# Binding the metal-site face of a copper pump domain

The surface in question is a small patch on a copper-transporting ATPase from Actinomycetes, possibly just one domain of it. Domains like this carry copper on a pair of cysteines. The binder covers the loop and helix around those cysteines, then crosses to a second region where a glycine and a tyrosine sit beside a helix rich in glutamates. The patch is therefore part greasy, part polar and part strongly acidic.

Target sequence: MSIETYTVTGMTCDHCSSSVSAEVRAVAGVTAVDVDLATGTVTVTSDQPVSTDKIREAVEETGYTLAS

The binder is a 93-residue helical miniprotein.

Starting design: SEEELVREIERLLARLIERLEGLGNPRVEEAAGRWRELLREGRYEELAKSALKLLPEIYMAGEVSEEDFSDIFDFIQRAFKKVMRLKRMRENN

Two of its helices do the work. On helix 3, L52 packs against the target's G63 and Y64. On helix 4, F69 and F73 cover H15, with F73 also reaching C16 and S19. Q77 hydrogen-bonds to S19 and to the backbone of T62, while F80 rests on T62 and G63. K81 and R88 form salt bridges with E23 and E61, and M84 lies against E60 and E61.

Everything here is computed, not measured: a model predicted the structures, and its own interface score decided whether each change helped or hurt.

## Helix 4, from G63 to the H15 surface

Start with F80→M, at the spot where the binder's phenylalanine packs on the target's T62 and G63. Is this change likely to hurt the interaction? No, it is predicted to help. M80 keeps its contact with G63 but loses T62, K49 now packs on G63 too, and E66 gives up a hydrogen bond to H15. A slimmer, flexible nonpolar side chain may simply suit this spot better than a ring. M80 is carried forward.

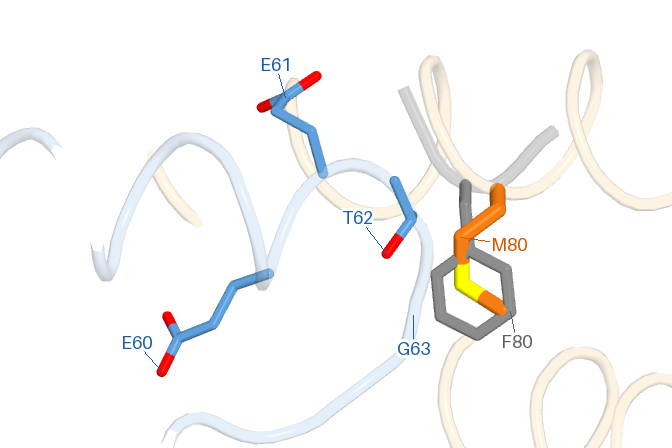
F80→M on the binder, with the old side chain in gray, the new one in orange and the target's E60, E61, T62 and G63 in blue. In every panel, a dashed line is a polar contact in that particular model; only those that persist from model to model count as bonds in the text.

Next comes F69→Y, which adds one hydroxyl to a ring packed on the target's C13 and H15. Is binding diminished in this variant? Yes, and the predicted loss is large. The model no longer places the tyrosine reliably, so its contacts can't be read. The likely cost is a polar group added where the old side chain was purely nonpolar.

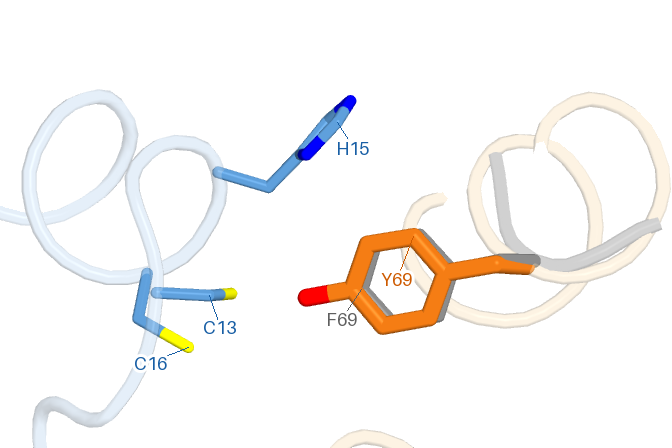
F69→Y laid onto the earlier design's pose, near the target's C13, H15 and C16.

Now two changes together: E29→D on helix 2, where the glutamate has no steady contact with the target, and F73→H, where the phenylalanine packs on H15 and C16. Do they tend to improve or spoil binding? They are predicted to spoil it, plainly though not drastically. Neither new residue is placed with confidence. Histidine is more polar than phenylalanine, which may suit this greasy contact poorly, but the pairing leaves the blame unassigned.

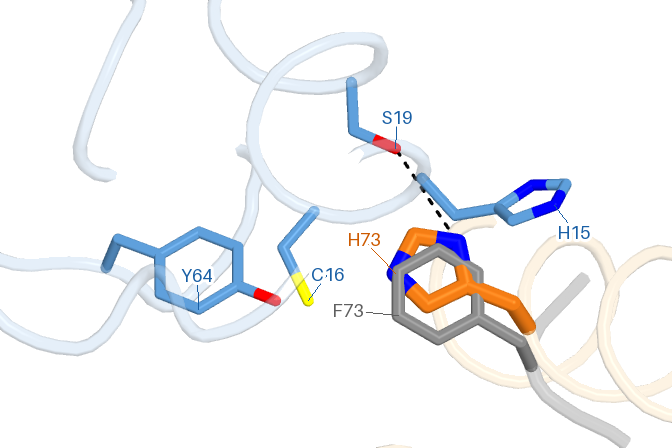
F73→H on the binder, near the target's H15, C16, S19 and Y64.

A triple variant combines E66→N, F73→D and K81→E. Before the change, E66 only grazes the target's H15, F73 packs on H15 and C16, and K81 holds a salt bridge with E23. True or false: relative to the best design so far, this would favor binding. False; it is predicted to disfavor it strongly. No reliable placement emerges for any of the three. K81→E sets a negative charge against the target's negative E23, a probable source of repulsion, though the other two changes may share in the loss.

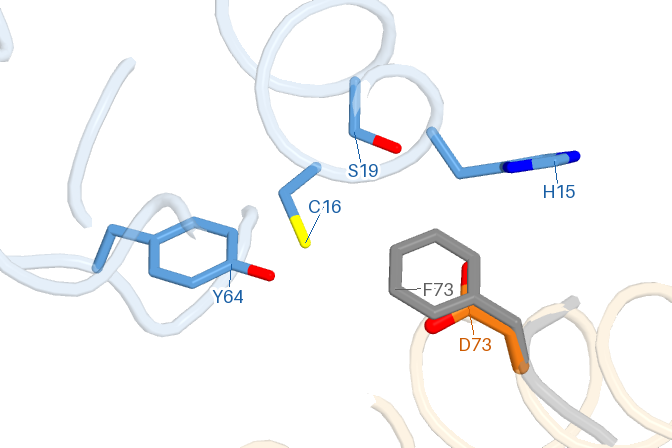
F73→D laid onto the earlier design's pose, near the target's H15, C16, S19 and Y64.

## Helix 3, between the cysteines and Y64

The neighboring helix offers another pair: L52→Q, where the leucine packs on the target's G63 and Y64, and P56→V, where the proline lightly touches T12 and C16. How would you rate them as changes to the binder? Beneficial, most likely. Q52 is modelled with hydrogen bonds to Y64 and to the backbone of T62, and V56 packs on C13 and C16. E66 regains its hydrogen bond to H15, while F73 loses C16. Glutamine can offer hydrogen bonds that leucine can't, a plausible part of the gain, but the two changes aren't separated. Both are kept.

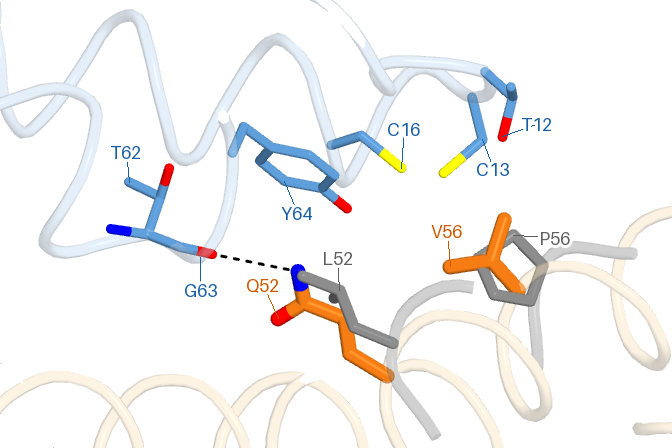
L52→Q and P56→V on the binder, near the target's T12, C13, C16, T62, G63 and Y64.

What about Y59→F with F69→I? Y59 sits lightly against the target's C13 and H15, and F69 packs on H15. True or false: this variant would outperform the best design so far. False; it is expected to fall far short. Neither new side chain gets a trustworthy position. Y59 loses its hydroxyl, which may matter beside H15, but the change at 69 could be equally responsible.

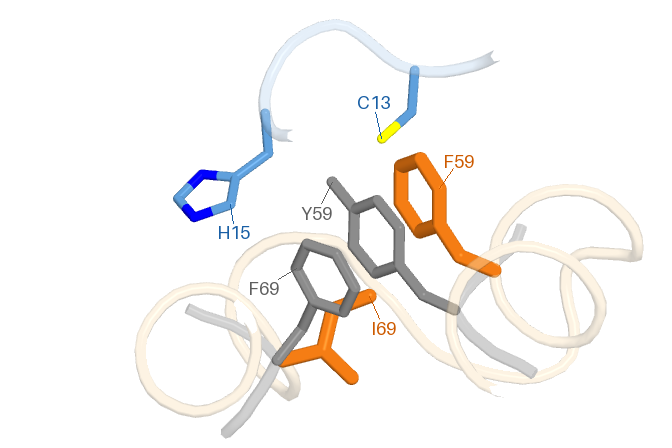
Y59→F and F69→I on the binder, near the target's C13 and H15.

The same two positions can be changed another way, with Y59→R and F69→L, starting from the same contacts with C13 and H15. Is this pair likely to hurt the interaction? Yes, severely, by the model's estimate. Again the contacts can't be read. Arginine puts a full positive charge where an aromatic ring had been, a likely mismatch, though the leucine came along with it.

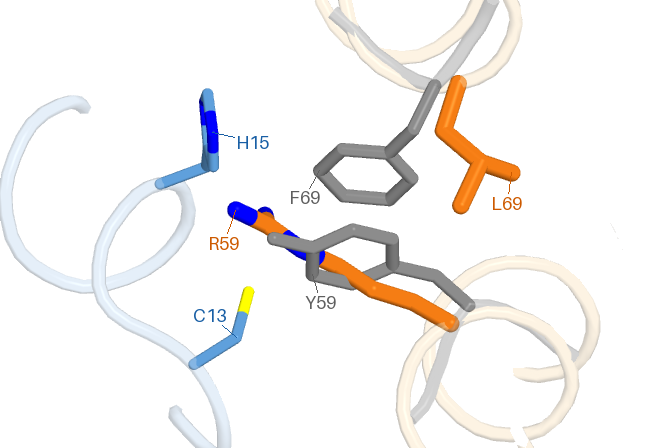
Y59→R and F69→L laid onto the earlier design's pose, near the target's C13 and H15.

K49→R keeps the positive charge on a residue that packs on the target's G63. Is binding diminished? Yes, it is predicted to be weaker. Yet R49 still packs on G63 and even gains a hydrogen bond to its backbone. Elsewhere, V56 loses its contact with C13. That loss may contribute, but the contacts don't settle why the trade is a poor one.

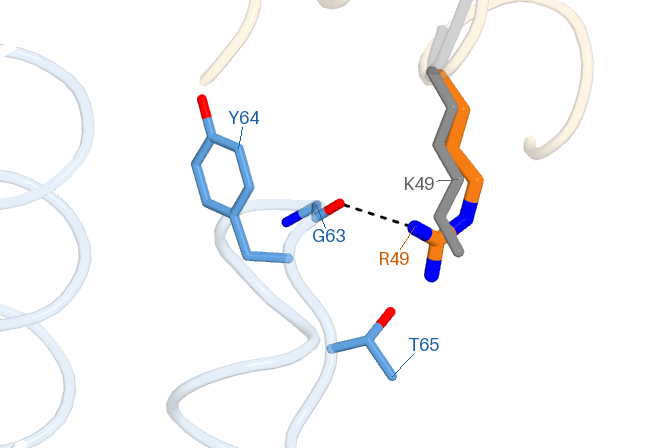
K49→R on the binder, near the target's G63, Y64 and T65.

Consider Q52→N together with F69→M. Q52 hydrogen-bonds to the target's Y64 and the backbone of T62 and also packs on Y64; F69 packs on H15. Would this improve or spoil binding? The prediction is that it spoils it, by a wide margin, and neither new residue is confidently placed. Asparagine has the same amide as glutamine on a shorter side chain, so it may not reach the same partners. The methionine remains a second suspect.

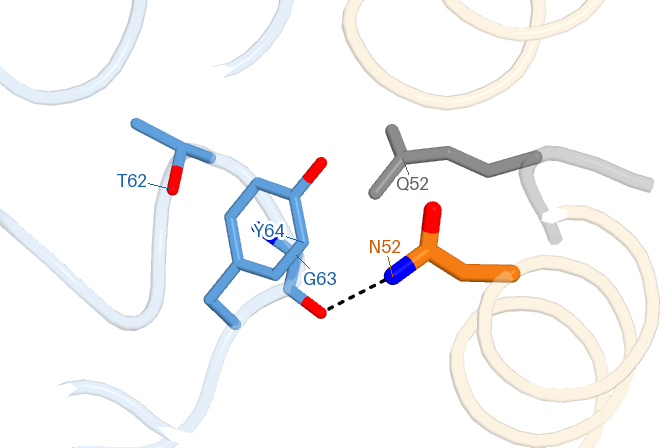
Q52→N on the binder, near the target's T62, G63 and Y64.

## The polar and charged stretch

Back on helix 4, Q77→R is paired with M80→T. Q77 hydrogen-bonds to the target's S19 and the backbone of T62 and packs on T62, while M80 packs on T62 and G63. True or false: relative to the best design so far, this would favor binding. False; a large loss is predicted. The model gives no dependable contacts for R77 or T80. Threonine offers less nonpolar surface than methionine, one possible cause, with the bulkier, charged arginine as another.

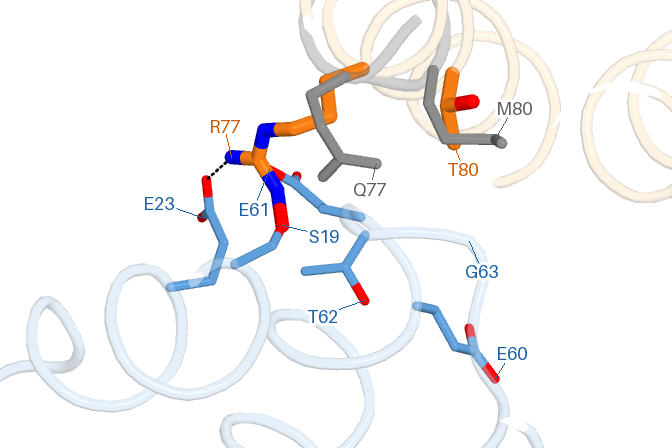
Q77→R and M80→T on the binder, near the target's S19, E23, E60, E61, T62 and G63.

K81→Y is a change on its own, replacing the lysine that forms a salt bridge with the target's E23. How does it rate? Harmful, most likely, and heavily so. The tyrosine's position is too uncertain to interpret. The simplest inference is that E23 loses its positively charged partner, which a neutral ring can't replace.

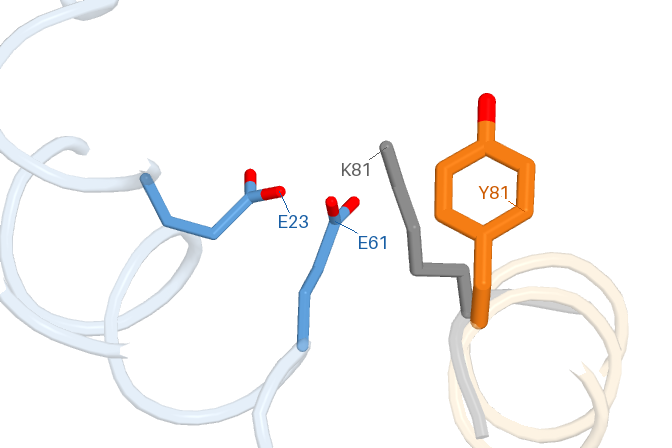
K81→Y on the binder, near the target's E23 and E61.

Now Q52→L, which restores the starting residue at that position, joined by Y59→L. The glutamine hydrogen-bonds to Y64 and the backbone of T62; the tyrosine touches C13 and H15 lightly. Would this variant outperform the best design so far? No, it is predicted to trail far behind, with neither leucine placed reliably. Leucine can't make the hydrogen bonds glutamine had, though losing the tyrosine may matter as much.

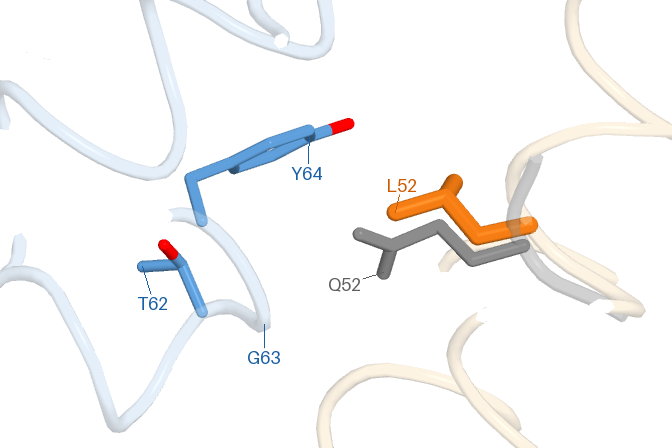
Q52→L laid onto the earlier design's pose, near the target's T62, G63 and Y64.

## Around H15 and the cysteines

Three changes arrive together: G22→A on helix 1, F69→M, and E91→R near the end of helix 4. Only F69 has steady contact with the target, packing on H15. Is the set likely to hurt the interaction? No, it should help, according to the model. M69 still packs on H15, and F73 regains C16. Methionine keeps the contact nonpolar, which fits, but the gain can't be assigned to any one of the three. All three carry forward.

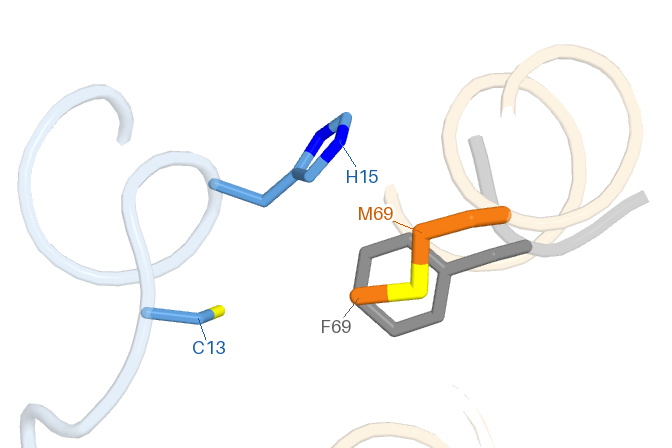
F69→M on the binder, near the target's C13 and H15.

V56→H tests the small side chain that packs on the target's C13 and C16. Is binding diminished? Yes, greatly, in the prediction. H56 still touches C13 but loses C16, and M60 loses C13, while F73 picks up S19. Histidine is larger and more polar than valine, which probably suits the space beside the cysteines less well.

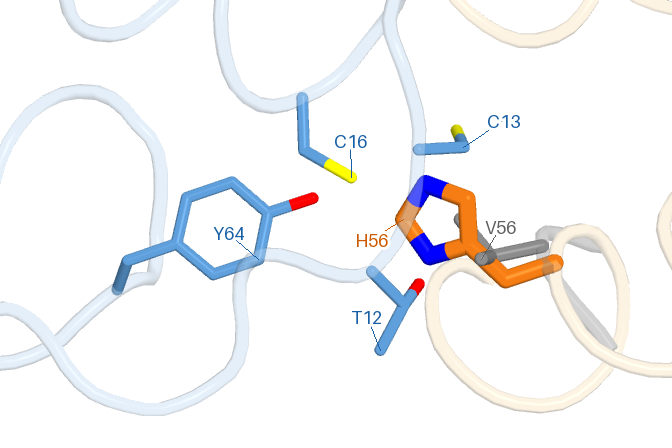
V56→H on the binder, near the target's T12, C13, C16 and Y64.

## The glutamate edge and beyond

At the acidic edge, R88 packs on the target's E57 and forms salt bridges with E57 and E61. Does R88→K improve or spoil binding? It seems to do neither; the predicted effect is about nil. K88 only brushes E57 in the model, but it keeps the positive charge, and that may be enough near two glutamates. With no gain, R88 stays.

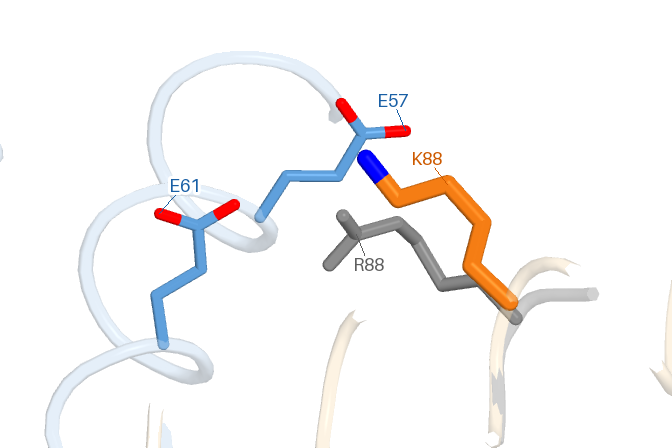
R88→K on the binder, near the target's E57 and E61.

R88→Q removes the charge from that same arginine and its salt bridges. True or false: this change would favor binding. False; it is predicted to disfavor it strongly. Q88 has no steady contact with the target, and M80 loses T62. Set beside the lysine variant, this suggests that positive charge is what counts here.

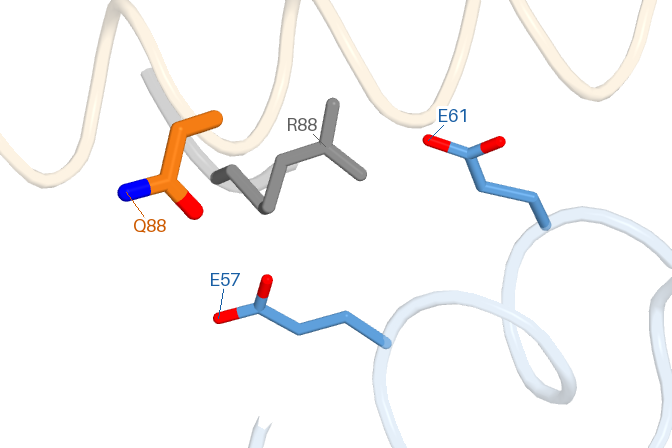
R88→Q on the binder, near the target's E57 and E61.

Q52→L returns, this time with Y59→F. The glutamine still hydrogen-bonds to Y64 and the backbone of T62, and the tyrosine now packs on C13 and H15. How does the pair rate? Harmful, most likely, and by a large margin. Neither replacement is placed with confidence. Both remove polar groups, a reasonable explanation that still can't be divided between them.

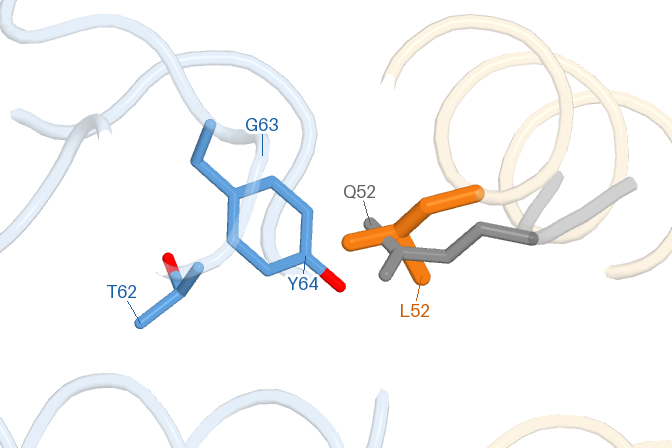
Q52→L on the binder, near the target's T62, G63 and Y64.

N25→H lies in a loop, with no steady contact with the target. Would it outperform the best design so far? Yes, the model predicts that it would. H25 doesn't touch the target either. M84 gains a contact with E60, while Q77 loses its hydrogen bond to S19. These shifts don't clearly explain the gain. H25 is kept.

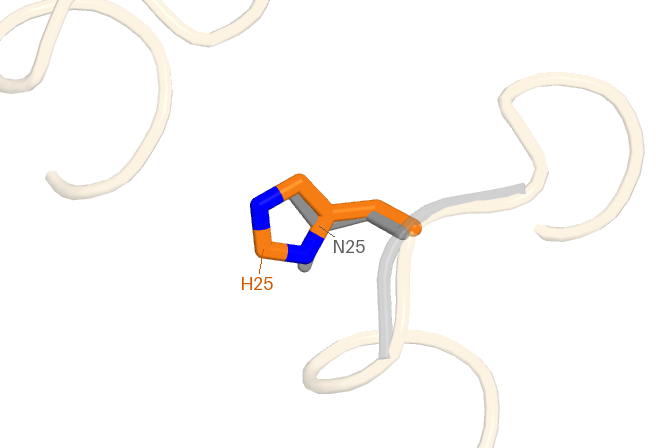
N25→H in a binder loop, with no target residue close enough to be drawn.

## What this target wants from a binder

The N25→H variant is the best design overall, predicted to be far better than the start. It combines G22→A, N25→H, L52→Q, P56→V, F69→M, F80→M and E91→R.

Final design: SEEELVREIERLLARLIERLEALGHPRVEEAAGRWRELLREGRYEELAKSAQKLLVEIYMAGEVSEEDMSDIFDFIQRAMKKVMRLKRMRRNN

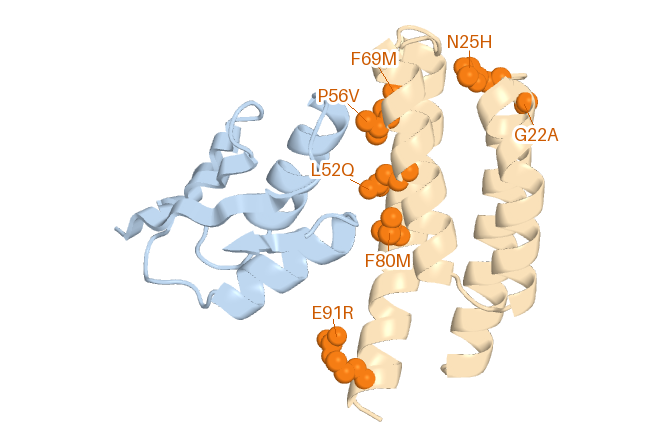
The whole final complex, with the target in pale blue, the binder in pale orange and the side chains that differ from the start as orange spheres.

Around H15 and the two cysteines, the predictions favor nonpolar side chains: V56, M69 and F73. Histidine at 56 and tyrosine at 69 each look costly on their own. Polar or acidic replacements at 73 also fared badly, but always in company. Y59 seems worth keeping, though every change there was paired with another.

Near G63 and Y64, the predictions favor M80 over phenylalanine and K49 over arginine. Q52 looks well matched to Y64 and the backbone of T62, although neither its arrival nor its replacements were tested alone. Q77, which bonds to that same backbone, is best left in place until it is tested by itself.

Along the glutamates, positive charge is the clearest need. K81 faces E23, and a neutral tyrosine there is predicted to cost a lot. At 88, arginine and lysine look interchangeable, while glutamine does not. Acidic side chains are best avoided on this edge. E66 is a mixed case: it hydrogen-bonds to H15 but sits close to the like-charged D14, and it was never changed alone.

The gain from N25→H is a reminder that positions away from the interface can matter in the predictions, even when the contacts don't say why.